Client: The target is an ASCH domain-containing protein from Hyphomicrobiales: MKSHSFLIFSIKPKWANMIAQGSKTYELRRRPPPQSAIGNVAFVYATAPSSQITCACRVDGILKDNKEELWHQVGDLTGCTKLEYDEYFRDKDVAYAVELKLLYVPIQNLHRQELKQKFGFTIPQSWRWADELKELIG

The starting design is a 93-residue minibinder: MSKKIEKKMKQIEKDIEKLSKQIDEENKAGKVSNSDLMLLFVKLAVVEQENTEIMEEVYSGSSNDEETYKKLEYLKKKLEKLYEELKELQKKN

Structure prediction before any mutation:
């Protein structure tokens, strides 16, 4: 069997909490992870001031389309207003959306210091592979 | 797919669901460390993904029944270990 890989996504607290609550299932990216990320567990890190993991998801898909078409397909599931969406992609013709299936919400979020101590976590600007977790899982 | 393989896969799926429910119950109870429970959940999610990968190999015809059965036995043992890990976490609290 192949070794399992993990991702970490850094997401602003508003949208990270929407993912944990189930109201947002698509995460917008200008530079998405590759198709090979599909099937992997992704941690959602709510950025400062929250600075904590809100949930774990599975990457279920990565959509690519022109930004008008992508909005029609999944806009309601992004947690974004049209204005926010247009601003995020303002200089782009092509947009990407990462489908995140909620898997687990800890009863209390996991703060950055605990994550560093317990899991050896480093926090990405956008997203990254979390290869350090492979050793913890065995 | 043979009946032997089908039975094994269904049992593993059932055991995954059962452990997932127990982890959720412990999460709601708040007696076990959040980080320990999150790590256990992540290990279970890996087992679930590995089971899905085995199923895909079976559907594609890329694995024979004997190889598939051995992979499922290995997965079952990993799952049993996770059940024991949960029990150990419960004893610490």
């Amino acid at each position: 069997m192949k070794s399992h890989s993990f991702l970490i996504f850094s997401i602003k607290p508003k949208w990270a909490n929407m993912i944990a609550q189930g109201s947002k299932t698509y995460e917008l990216r200008r530079r998405p992870p590759p198709q090979s990320a599909i099937g992997n567990v992704a941690f959602v890190y709510a950025t400062a001031p929250s600075s904590q993991i809100t949930c774990a998801c599975r990457v279920d898909g990565i959509l690519k389309d022109n930004k008008e078409e992508l909005w029609h397909q999944v806009g309601d599931l992004t947690g974004c207003t049209k204005l926010e969406y247009d601003e995020y992609f303002r200089d782009k013709d092509v947009a990407y959306a990462v489908e995140l299936k909620l898997l687990y919400v800890p009863i209390q979020n996991l703060h950055r210091q605990e994550l560093k101590q317990k899991f050896g976590f480093t926090i990405p600007q956008s997203w990254r592979w979390a290869d350090e977790l492979k050793e913890l899982i065995g | 797919m043979s009946k032997k393989i089908e039975k094994k896969m269904k049992q593993i799926e059932k055991d995954i669901e059962k452990l997932s429910k127990q982890i959720d119950e412990e999460n709601k109870a708040g007696k076990v460390s959040n980080s320990d429970l999150m790590l256990l959940f992540v290990k279970l999610a890996v087992v679930e993904q590995e089971n899905t990968e085995i199923m895909e190999e079976v559907y594609s015809g890329s694995s024979n029944d004997e190889e598939t059965y051995k992979k499922l036995e290995y997965l079952k043992k990993k799952l049993e270990k996770l059940y024991e890990e949960l029990k150990e976490l419960q004893k610490k609290n």

Where do they meet?

Consultant: The binder's second helix lies along a largely hydrophobic patch that includes target Phe6, Phe43, Leu110, Phe119 and Ile137. Its first helix reaches the target loop around Tyr104, while target Glu114 and Lys118 offer polar contacts. All structures and binding effects here are computed, not measured.

Client: Binder Ser35 hydrogen-bonds to target Glu114, and Met38 rests against target Phe43, Tyr104, Pro106 and Leu110. Do S35A and M38F strengthen predicted binding?

Consultant: Yes, and both enter the baseline, the best design so far. Ala35 bonds to Glu114 through its backbone, and Phe38 nestles among target Ile53, Leu110, Leu115, Phe119 and Leu133. The ring probably fills this hydrophobic pocket well, though the edits share the credit.

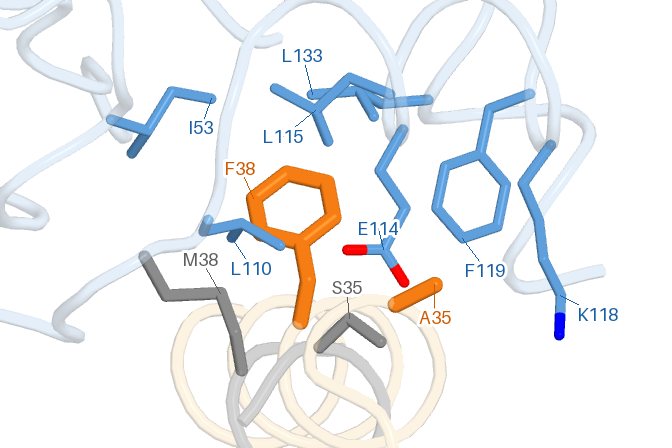
M38F and S35A near target Leu110, Glu114 and Phe119, with old side chains gray, new ones orange and target residues blue. Throughout, dashed lines are the polar contacts of just the one model drawn; a bond that most other predictions lack is treated as absent in the text.

Client: Binder Phe38 occupies that pocket, and Glu48 touches target Leu103. Would I regret ordering F38S with E48V?

Consultant: Probably; predicted binding is far worse, and no reliable pose emerges. Small, polar serine would presumably leave the pocket empty, though Val48 may contribute.

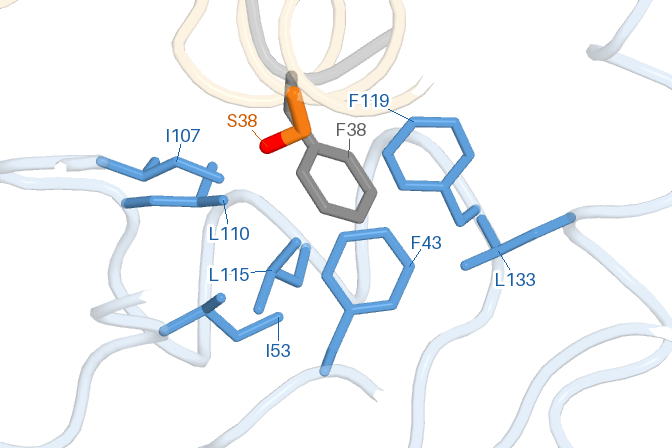
F38S with target Ile53, Leu110 and Phe119.

Client: Binder Asn34 bonds to target Asn109's backbone, and Ala35 touches target Lys118 and Phe119. True or false: N34S with A35S binds less well than the baseline.

Consultant: False; predicted binding is about equal, so the baseline stays. Ser34 only grazes the target, while Ser35 adds side-chain hydrogen bonds to Glu114 and Lys118. Loss and gain may cancel.

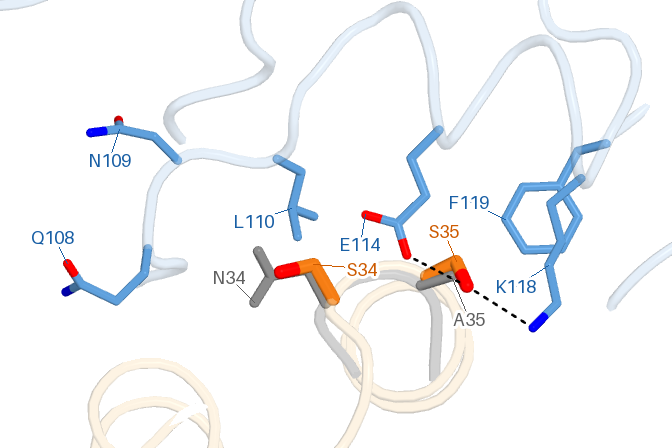
A35S and N34S near target Asn109, Glu114 and Lys118.

Client: Evaluate D36E with F38G. Binder Asp36 has no steady contact, and Phe38 sits in its pocket.

Consultant: Predicted affinity drops sharply, and the pose becomes uncertain. Glycine offers the pocket no side chain and can destabilize a helix, making it the likelier cause.

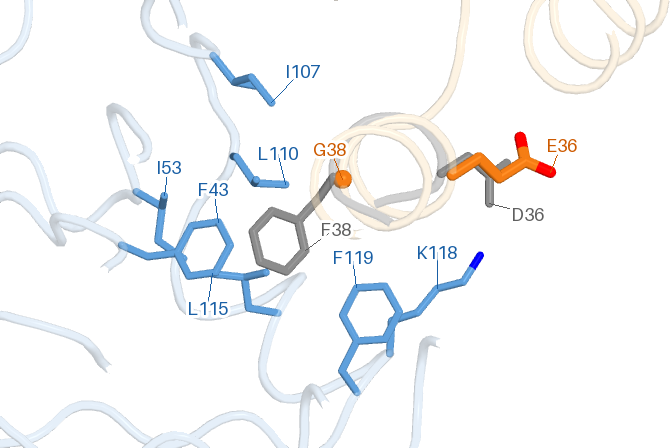
F38G and D36E, laid onto the earlier pose, near target Leu110, Lys118 and Phe119.

Client: Binder Val42 touches target Phe6 and Ile137, and Glu48 touches target Leu103. Do V42Q and E48G give stronger binding?

Consultant: No, predicted binding is much weaker, with no dependable pose. A polar amide among hydrophobic residues and a glycine within the helix could each be responsible.

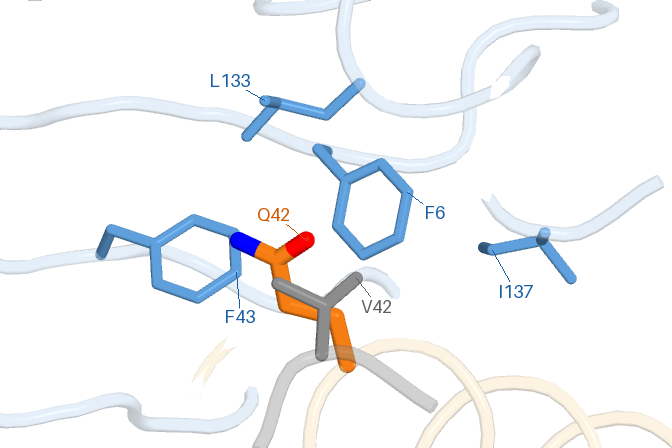
V42Q with target Phe6, Phe43 and Ile137.

Client: Binder Ala35 lies by target Lys118, and Phe41 contacts target Phe43, Ala56, Tyr104 and Ile107. Would I regret A35D with F41A?

Consultant: Very likely; predicted binding is far worse, and the binder cannot be placed with confidence. Removing the ring plausibly costs much hydrophobic burial.

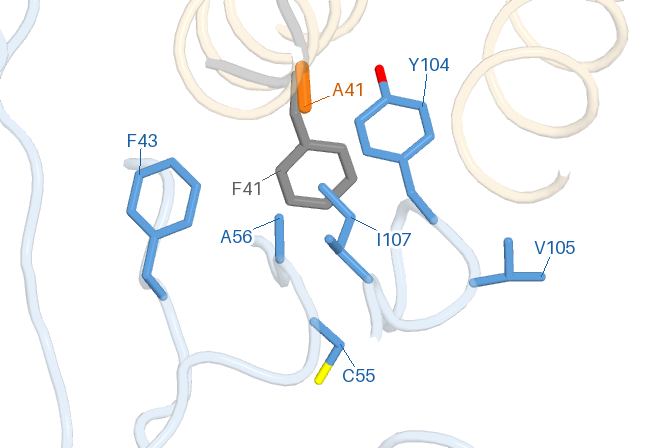
F41A, laid onto the earlier pose, with target Phe43, Ala56 and Tyr104.

Client: Binder Ile16 touches target Tyr104, and Ala35 again adjoins target Lys118. True or false: I16E with A35D weakens binding.

Consultant: True, in the prediction. Glu16 loses Tyr104, and Asp35 gains a salt bridge to Lys118 but loses the backbone bond to Glu114, whose charge may repel it. A pose survives with Asp35 here, which points to F41A in the previous mutant.

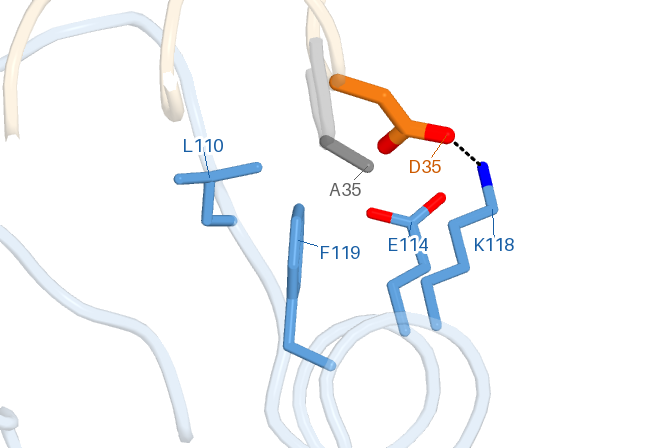
A35D with target Glu114, Lys118 and Phe119.

Client: Evaluate D24M with A45V. Binder Asp24 touches target Val105, and Ala45 touches target Val41.

Consultant: There is no discernible effect on predicted affinity, so neither is kept. Met24 meets target Pro106 instead, and Val45 still touches Val41. The added bulk seems tolerated without helping.

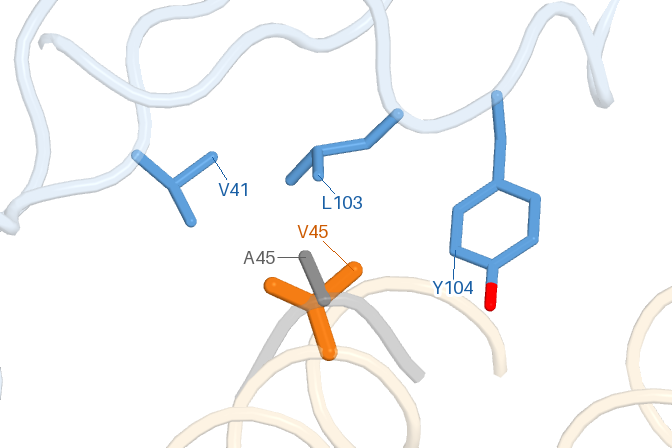
A45V with target Val41, Leu103 and Tyr104.

Client: Binder Glu48 rests on target Leu103, and Glu50 hydrogen-bonds to target His4. Do E48Q and E50Y strengthen binding?

Consultant: Yes, stronger binding is predicted, and this becomes the baseline. Gln48 adds a hydrogen bond to Leu103's backbone, while Tyr50 trades His4 for target Met1. An amide can donate a bond where a carboxylate cannot, which may explain part of the gain.

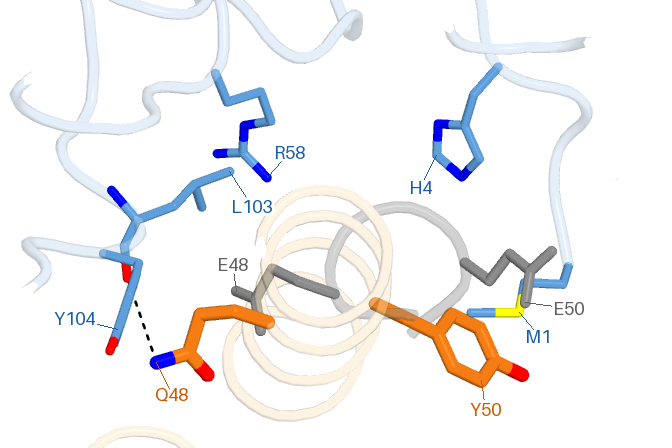
E48Q and E50Y near target Met1, His4 and Leu103.

Client: Binder Asn34 now bonds to target Glu114 through its backbone, and Gln90 has no steady contact. Would I regret N34T with Q90D?

Consultant: Probably; predicted binding gets worse. Thr34 adds a side-chain bond to Glu114 and touches target Leu110, which binder Phe41 loses. Asp90 stays out of contact. These changes don't clearly explain the decline.

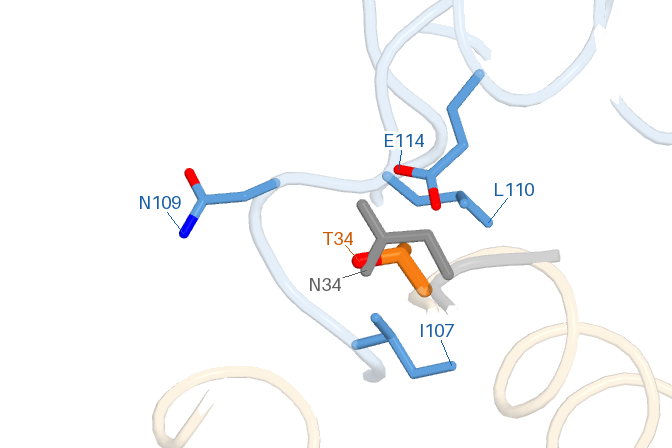
N34T with target Leu110 and Glu114.

Client: Binder Leu37 has no steady contact, and Gln49 bonds to target His4 and Gly39's backbone. True or false: L37F with Q49K binds less well.

Consultant: False; it is predicted to bind better, and both edits carry forward. Phe37 reaches target Pro106 and Leu110, and Lys49 lies along target Gly39, Val41 and Arg58. The extra nonpolar contact may outweigh the lost hydrogen bonds.

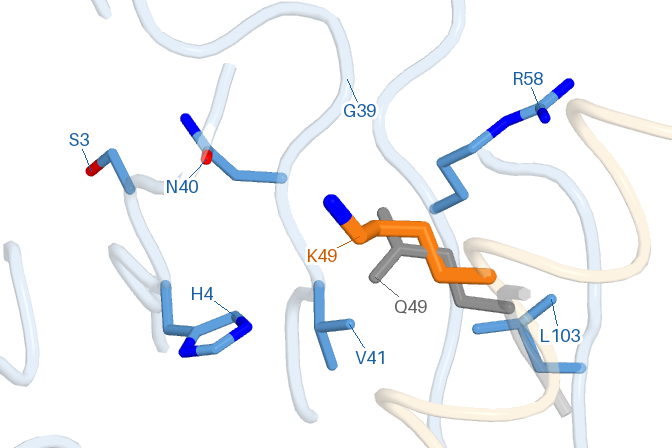
Q49K with target Gly39, Val41 and Arg58.

Client: Evaluate K49Y with Q90H. Binder Lys49 lies as you describe, and Gln90 now bonds to the backbone of target Ile107 and Gln108.

Consultant: Predicted affinity decreases. Tyr49 touches more of the target, adding His4 and Leu103, but His90 loses its hold on the loop. That loss may be the larger effect.

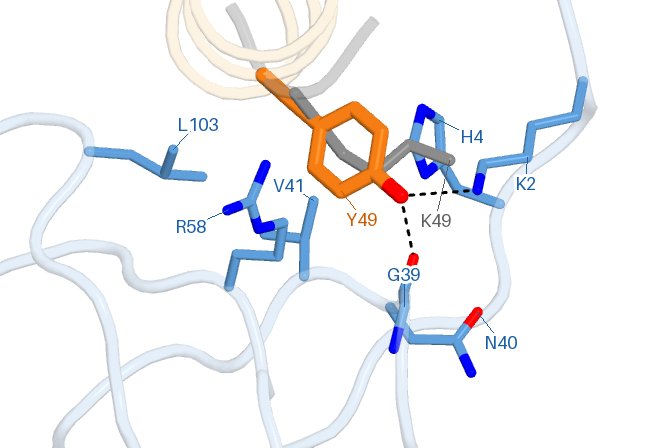
K49Y with target His4, Val41 and Leu103.

Client: Binder Glu17 has no steady contact, and Lys87 touches target Ile107. Do E17K and K87R bring stronger binding?

Consultant: No, predicted binding weakens. Lys17 stays clear of the target and Arg87 still touches Ile107, so the contacts offer little explanation.

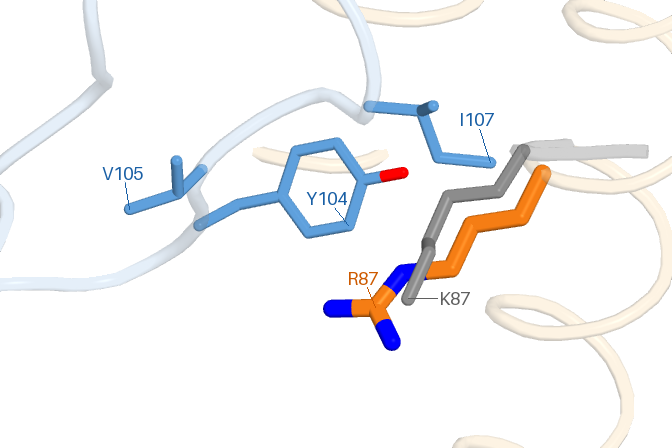
K87R with target Tyr104, Val105 and Ile107.

Client: Binder Asn34 bonds to target Glu114, Thr52 touches target Lys101, and Glu53 grazes target Gly39 and Arg58. Would I regret N34T, T52L and E53S?

Consultant: No, predicted binding improves, giving a new baseline. Thr34 keeps the Glu114 bond, Leu52 only brushes the target, and Ser53 hydrogen-bonds to Arg58. That bond may help, but no edit is isolated, and N34T also appears in an earlier, weaker mutant.

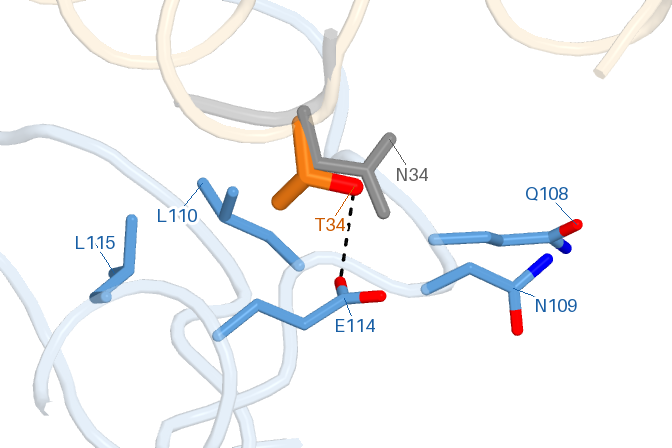
N34T with target Leu110, Glu114 and Leu115.

Client: Binder Gln48 touches target Leu103 and Tyr104, Lys71 has no steady contact, and Lys87 now bonds to target Pro106's backbone. True or false: Q48A, K71M and K87R together weaken binding.

Consultant: True, and the predicted loss is large. Ala48 keeps only Tyr104, Met71 makes no steady contact, and Arg87 loses the Pro106 bond. Loosening both holds on this loop is a plausible cause.

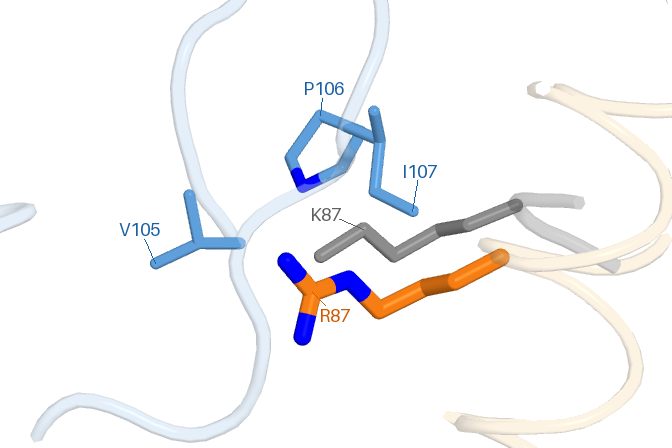
K87R with target Val105, Pro106 and Ile107.

Client: Evaluate Y50D with Q90D. Binder Tyr50 just brushes target His4, and Gln90 bonds to target Gln108's backbone.

Consultant: Predicted affinity falls steeply. Neither aspartate holds a steady contact. The lost backbone bond may matter, and aspartate also tends to suit helices poorly.

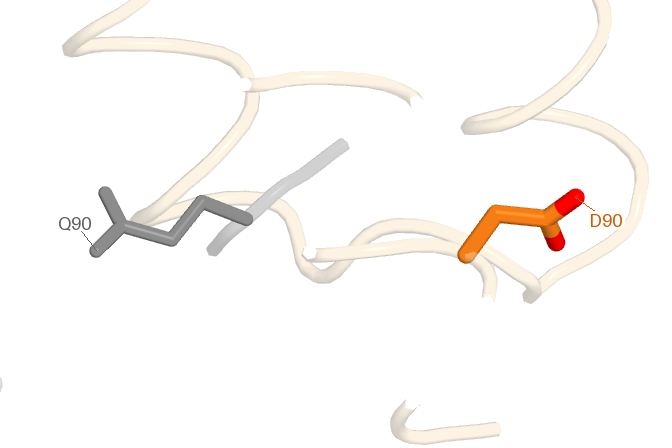
Q90D, with the old binder laid onto the new pose and no target residue close enough to draw.

Client: Binder Tyr83 lies against target Tyr104, Val105 and Ile107 and bonds to Val105's backbone, while Gln90 holds target Gln108. Do Y83L and Q90D strengthen binding?

Consultant: No, predicted binding is far weaker. The pose shifts and both positions lose contact. Leucine lacks tyrosine's reach and hydroxyl, so the third helix probably loses an anchor, although Asp90 shares suspicion.

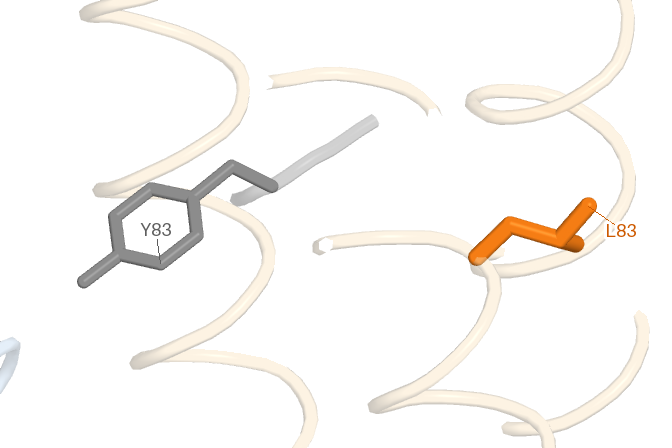
Y83L, with the old binder laid onto the new pose and no target residue near enough to draw.

Client: Binder Asp15 and Asn27 have no steady contacts, and Lys87 bonds to target Pro106. Would I regret D15N, N27K and K87R?

Consultant: Very likely; predicted binding is much worse. Asn15 grazes target Met1, Lys27 makes no steady contact, and Arg87 again loses the Pro106 bond. Arginine's broader tip may fit this loop poorly.

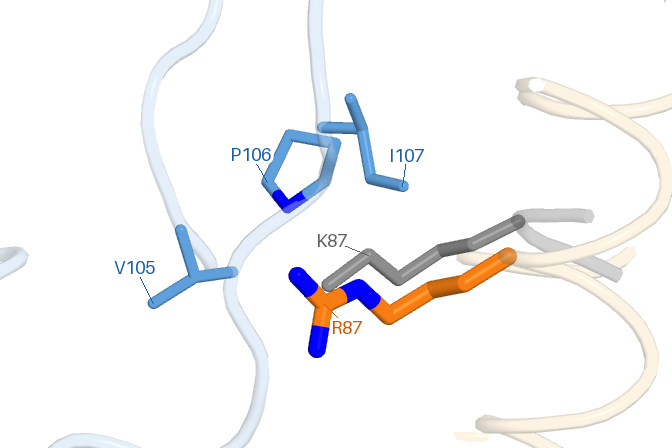
K87R beside target Val105, Pro106 and Ile107.

Client: Binder Lys87 and Gln90 bond to the backbone of target Pro106 and Gln108, respectively. True or false: K87R with Q90D binds less well.

Consultant: True, by a wide predicted margin. Arg87 bonds to target Val105 instead, and Asp90 keeps a bond to Gln108, so missing hydrogen bonds cannot explain it. Binder Phe38 loses target Phe43 and Phe121, hinting that the core sits differently.

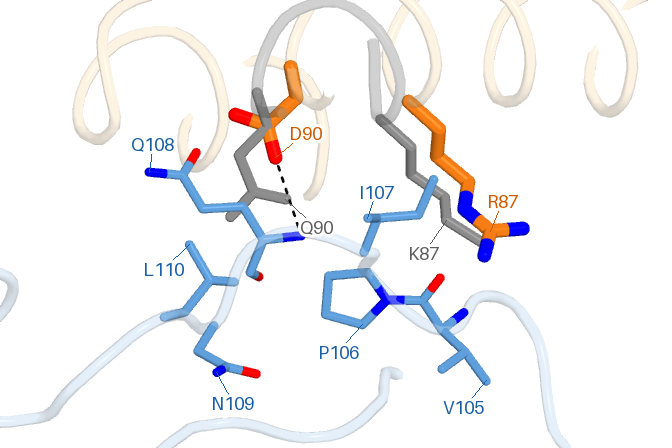
Q90D and K87R with target Val105, Pro106 and Gln108.

Client: Which design comes out best?

Consultant: The one carrying N34T, S35A, L37F, M38F, E48Q, Q49K, E50Y, T52L and E53S. It is predicted to bind far better than the start, with a confidently modelled interface: MSKKIEKKMKQIEKDIEKLSKQIDEENKAGKVSTADFFLLFVKLAVVQKYNLSIMEEVYSGSSNDEETYKKLEYLKKKLEKLYEELKELQKKN

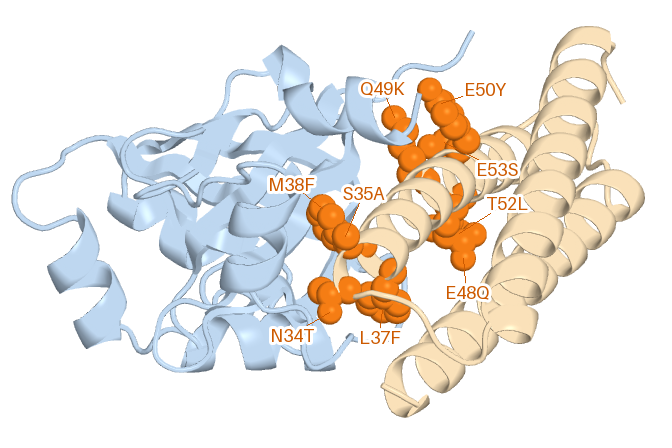
The final complex, with the target pale blue, the binder pale orange and side chains that differ from the start as orange spheres.

Client: What does this target want from a binder?

Consultant: The predictions favor a hydrophobic face on the second helix. Binder Phe38 fills the pocket around target Ile53, Leu115 and Leu133, Phe41 and Val42 meet target Phe43, and Phe37 covers target Ile107 and Leu110.

At the edges, they favor a small neutral residue at binder position 35, Thr34 bonding to target Glu114, Gln48 beside target Leu103, and Lys49 and Ser53 near target Arg58. On the third helix, Tyr83, Lys87 and Gln90 hydrogen-bond to the backbone of the target loop from Val105 to Gln108.

They disfavor shrinking Phe38 or Phe41, making position 42 polar, and placing aspartate at 35 or 90 or arginine at 87. Every mutant combines edits, so these preferences for individual positions remain inferences.